The target is a MaoC-like domain-containing protein from Psychrobacillus.

Target sequence: MNFIRQPNTTISRTLYETDIALFRTLSGNGNLEKALFADNRQLVMLAIGILNRTFNLEEFLVAVVAQKWKFYRKVKIGETLSVAYQILDNKTFGNKRYKYDIKIDLIVEENIVGAGIWGIMLNSKL

Starting binder sequence: EEIGPLKLRTPDGKKLGIFLDIEKNKVNIEVYKKNSNVIEGSKTYTYKEVLEMLKKGEIIPIKQ

All structures and binding effects were computed, not measured.

## Mutant 1

With I to G at position 39 and Q to R at position 64, predicted affinity fell, and the starting design remained the reference. Binder I39 had rested against target L61 and V62, with a backbone hydrogen bond to V62, while binder Q64 only grazed target R41. The mutant could not be placed reliably. Glycine may have loosened a loop anchor, but neither mutation was tested alone.

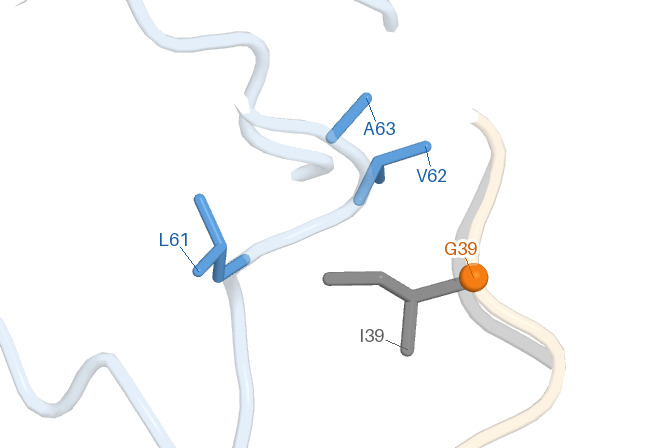
I to G at position 39 near target L61, V62 and A63, with the old side chain gray, the new orange and target residues blue. These views use one predicted model apiece and draw its polar contacts as dashes; some don't hold up in repeat predictions, and the text doesn't count them.

## Mutant 2

The Y to F variant at position 47 was predicted to bind about as tightly as the reference, and was not kept. This binder helix residue lost its hydrogen bond to target D19 but still touched target L22, suggesting that the hydroxyl contributed little.

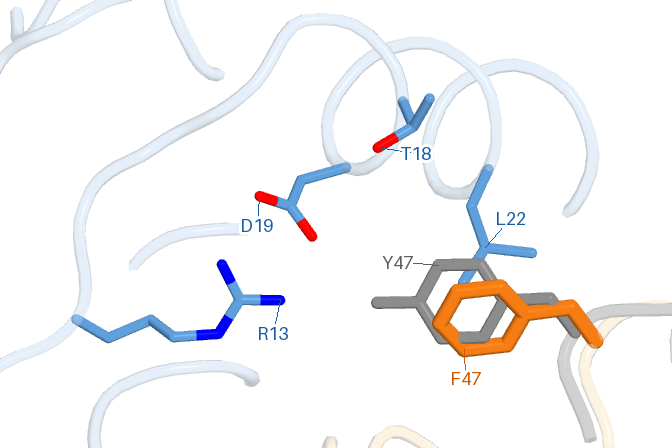
Y to F at position 47, with target R13, D19 and L22.

## Mutant 3

Against the reference, I to F at position 3 roughly tied on predicted affinity and was set aside. In the binder's N-terminal loop, I3 had contacted target N40, R41 and F71 and formed a backbone hydrogen bond with target W69. Phenylalanine retained only N40 and F71. A new hydrogen bond from binder N37 to the backbone of target V64 may have compensated.

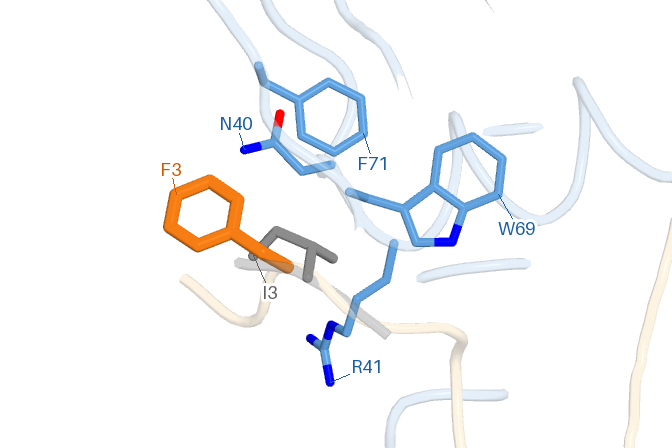
I to F at position 3, with target N40, R41, W69 and F71.

## Mutant 4

For I to L at position 3, computed affinity was similar to that of the reference, which stayed unchanged. Leucine preserved the contacts with target N40, R41 and F71 but lost the W69 bond. The position seemed tolerant of different hydrophobic shapes.

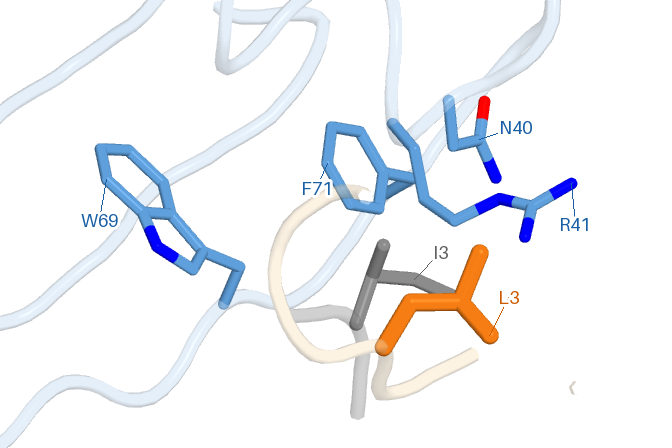
L in place of I at position 3, beside target N40, R41, W69 and F71.

## Mutant 5

L to Y at position 51 appeared to improve modelled binding, and this mutant became the reference. Like leucine, the tyrosine lay between the binder helix and target L22 and T25, but it added a hydrogen bond to the L22 backbone. Its advantage probably came from pairing a nonpolar ring with a polar tip. Binder V50 also reached target L22, and the bond from binder N37 to target V64 appeared.

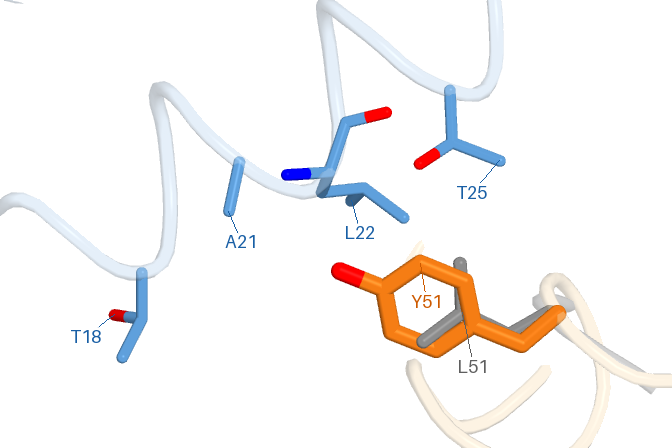
L to Y at position 51, with target T18, A21, L22 and T25.

## Mutant 6

Following E to P at position 2 and L to M at position 6, predicted affinity decreased, so the reference stood. Binder M6 touched target F23, L26 and S27, as leucine had. Binder P2 stayed against target K68 but could not form the glutamate's salt bridge. The lost charge pair or a stiffer loop could have been responsible, though methionine was not ruled out.

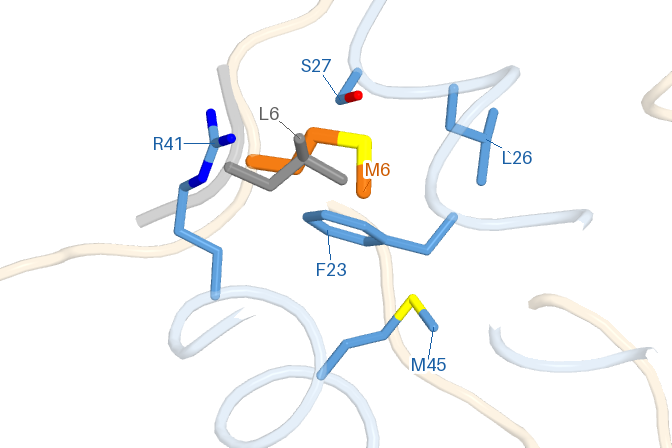
L to M at position 6, with target F23, L26, S27 and M45.

## Mutant 7

With F to Y at position 19 and I to M at position 39, expected affinity dropped, and both were discarded. On the binder's second strand, F19 had spanned target I48, G49, N52, L57 and E58. Tyrosine hydrogen-bonded to N52 and reached target M45, but left L57 and E58. Binder M39 kept the backbone bond to target V62 without nestling against that residue. The new polar contact apparently did not repay these and other losses.

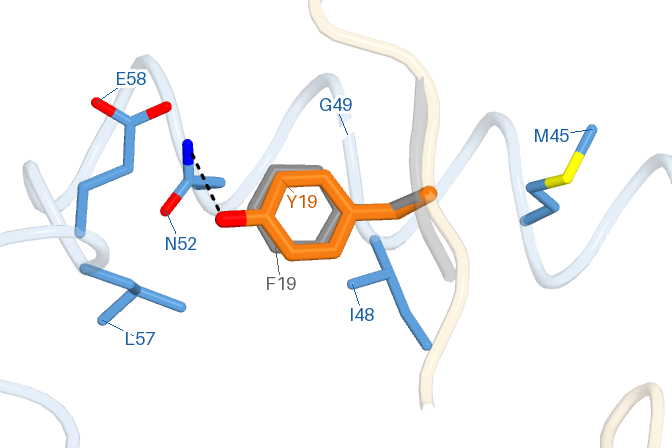
F to Y at position 19, with target M45, I48, N52, L57 and E58.

## Mutant 8

The variant with P to Q at position 5 and I to P at position 18 was predicted to bind more tightly, and became the reference. Binder P5 had simply leaned on target Q67, whereas glutamine hydrogen-bonded to it and touched target I48. Binder P18 kept isoleucine's contacts with target L26 and M45, and nearby binder L20 gained target R13, D19 and M45. Either the amide pairing or a reshaped strand might have outweighed the loss of the salt bridge from binder E2 to target K68.

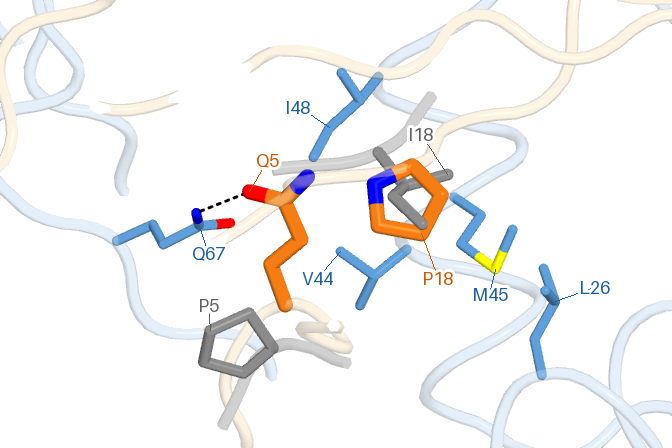
P to Q at position 5 and I to P at position 18, with target L26, M45, I48 and Q67.

## Mutant 9

The mutant combining I to D at position 3 and V to T at position 50 won on predicted affinity and replaced the reference. Binder D3 gave up isoleucine's contacts and only brushed target Q67 and W69. Binder E2 took over both the backbone bond to W69 and the contact with target F71, as though the loop had slipped by a residue. Binder T50 touched target L26 as well as valine's partner, L22. The two contributions could not be separated.

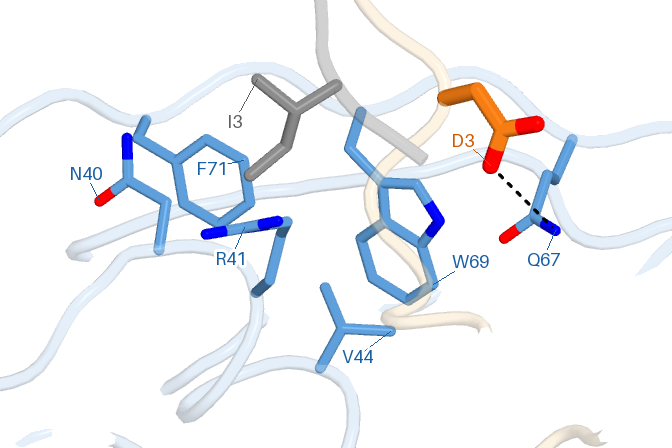
I to D at position 3, with target N40, R41, Q67, W69 and F71.

## Mutant 10

For E to D at position 1 with D to S at position 21, computed affinity was lower, and the reference was retained. Binder E1 had touched target K70 and formed a salt bridge with target K68; the shorter aspartate reached only K70. Binder S21 removed a like-charge pairing with target E58 and made a backbone hydrogen bond with target R13, but neighboring binder F19 and I22 lost contacts. Those losses and the broken bridge may have outweighed the charge relief.

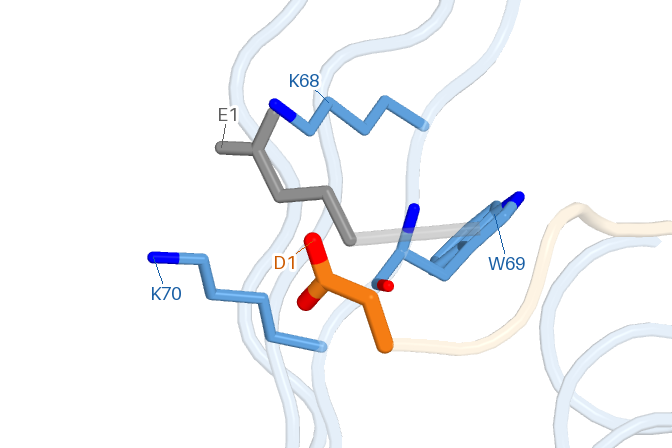
E to D at position 1, with target K68, W69 and K70.

## Mutant 11

L to P at position 8 with N to E at position 25 appeared to impair modelled binding severely, and was dropped. Binder L8 had rested on target L26, which proline scarcely reached. Binder N25 had hydrogen-bonded to target R13, but glutamate found no stable partner despite its complementary charge. The binder shifted, losing its bonds to target Q67 and W69. Proline, which lacks a backbone NH, may have distorted the first strand.

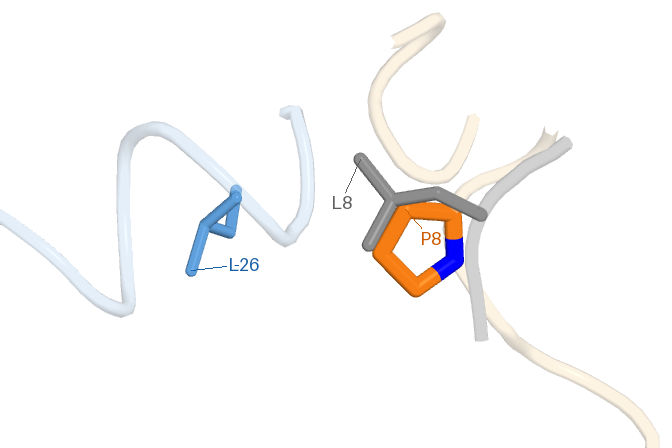
L to P at position 8, with target L26.

## Mutant 12

After V to I at position 27, predicted affinity was about the same, and the reference was kept. The larger side chain on the binder's third strand retained target L22 and added M45. Binder N37 meanwhile loosened its hold on target V64, possibly cancelling the gain.

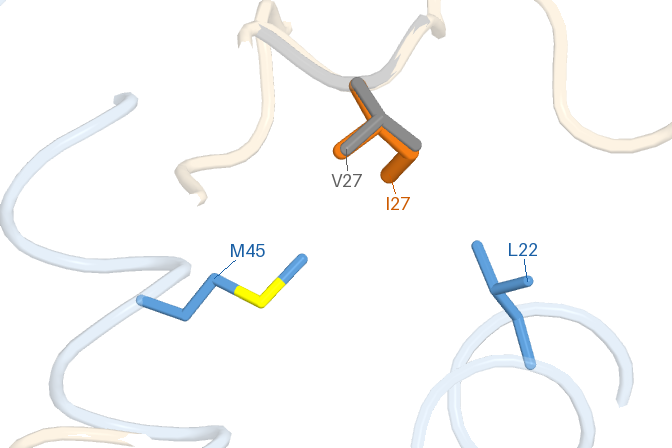
V to I at position 27, with target L22 and M45.

## Mutant 13

With D to Y at position 3 and P to W at position 18, predicted affinity fell sharply, and neither was adopted. Binder Y3, like aspartate, hardly met the target. Binder P18 by now only skimmed target M45, whereas tryptophan contacted F23, L26 and M45. However, binder E2 lost target W69 and F71, suggesting that the added bulk disturbed the fit.

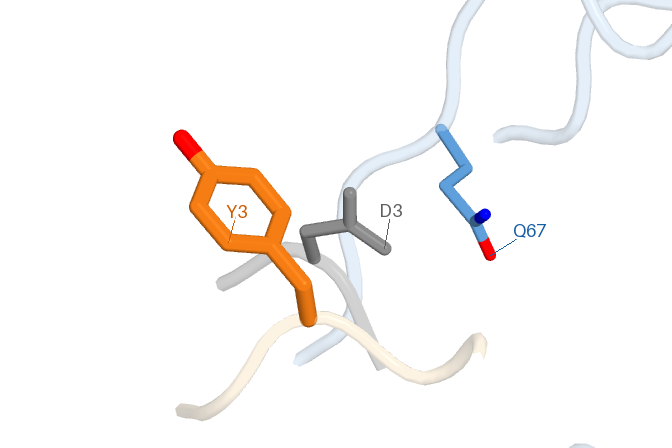
D to Y at position 3, with target Q67.

## Mutant 14

The variant with G to D at position 4 and L to N at position 20 was predicted to bind far less tightly, leaving the reference in place. Binder D4 pressed against target W69, which glycine had only grazed. Binder N20 kept the backbone bond to target M45 but set a polar amide against nonpolar M45 and L46, a probable mismatch. Binder E2 again lost W69 and F71, perhaps because the loop needed glycine's flexibility.

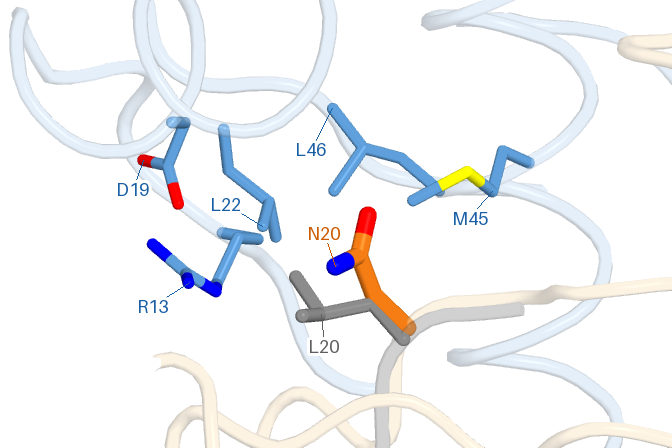
L to N at position 20, with target R13, L22, M45 and L46.

## Mutant 15

The mutant carrying D to V at position 3 and Y to D at position 51 lost on predicted affinity and was not kept. Binder V3 restored the original isoleucine's contacts and reclaimed the target W69 bond from binder E2. Binder D51 lost tyrosine's contact and hydrogen bond with target L22 and hardly reached T25. That loss was a plausible cause, given mutant 5.

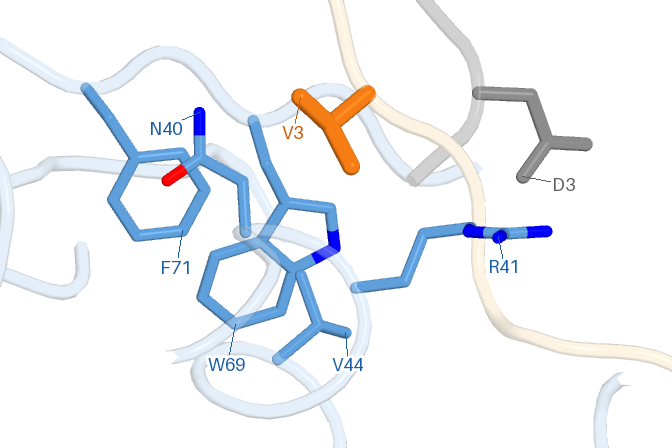
D to V at position 3, the old binder overlaid on the new pose, with target N40, R41, W69 and F71.

## Mutant 16

For Q to L at position 5 with P to A at position 61, computed affinity was much lower, and both were rejected. Binder L5 touched target Q67 but could not hydrogen-bond to it. Binder P61 had covered target L26, S27 and G28, while alanine reached only L26. Binder E2 also left target W69 and F71, so both ends of the chain seemed less secure.

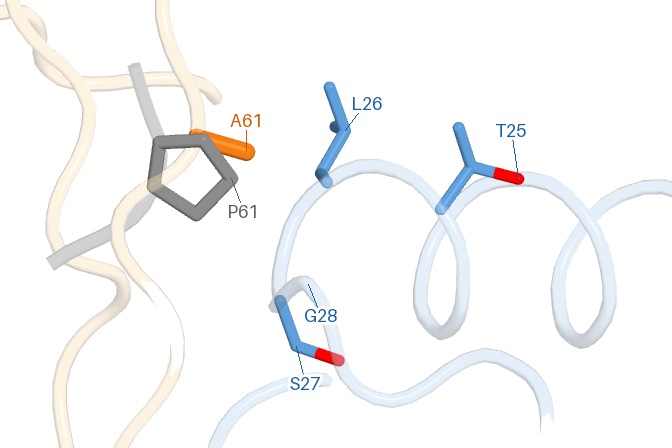
P to A at position 61, with target L26, S27 and G28.

## Overall result

Mutant 9 was the best design, with far better predicted binding than the start. It carried D3, Q5, P18, T50 and Y51.

Final binder sequence: EEDGQLKLRTPDGKKLGPFLDIEKNKVNIEVYKKNSNVIEGSKTYTYKETYEMLKKGEIIPIKQ

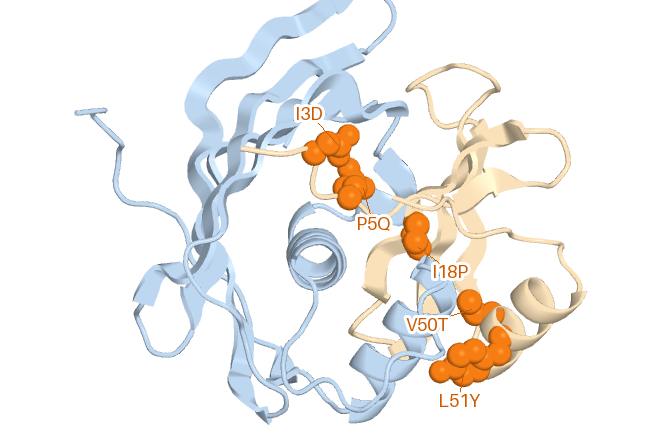
The final complex, with the target pale blue, the binder pale orange and side chains differing from the start as orange spheres.

## What the target wants

The predictions favored mostly nonpolar cover over target L22 to G28, supplied by binder L6, L8, V27, T50, L54 and P61. Y51, with its bond to the target backbone, was the only gain isolated by a single mutation. Hydrophobic binder F19 and I22 covered the target helix from I48 to R53, and binder positions 2, 20, 37 and 39 made backbone bonds to target W69, M45, V64 and V62.

Polar contacts in the favored design needed reach and a matching partner: binder E1 with target K68, Q5 with Q67, E23 with R53, and N25 with R13. Positions 3, 27 and 47 tolerated conservative changes.

The predictions argued against proline at binder position 8, tryptophan at 18, aspartate at 4, asparagine at 20, and smaller side chains at 1, 39, 51 and 61, although each was tested only alongside another mutation. Every large drop coincided with binder E2 losing target W69 and F71, which suggested protecting that anchor before adding contacts elsewhere.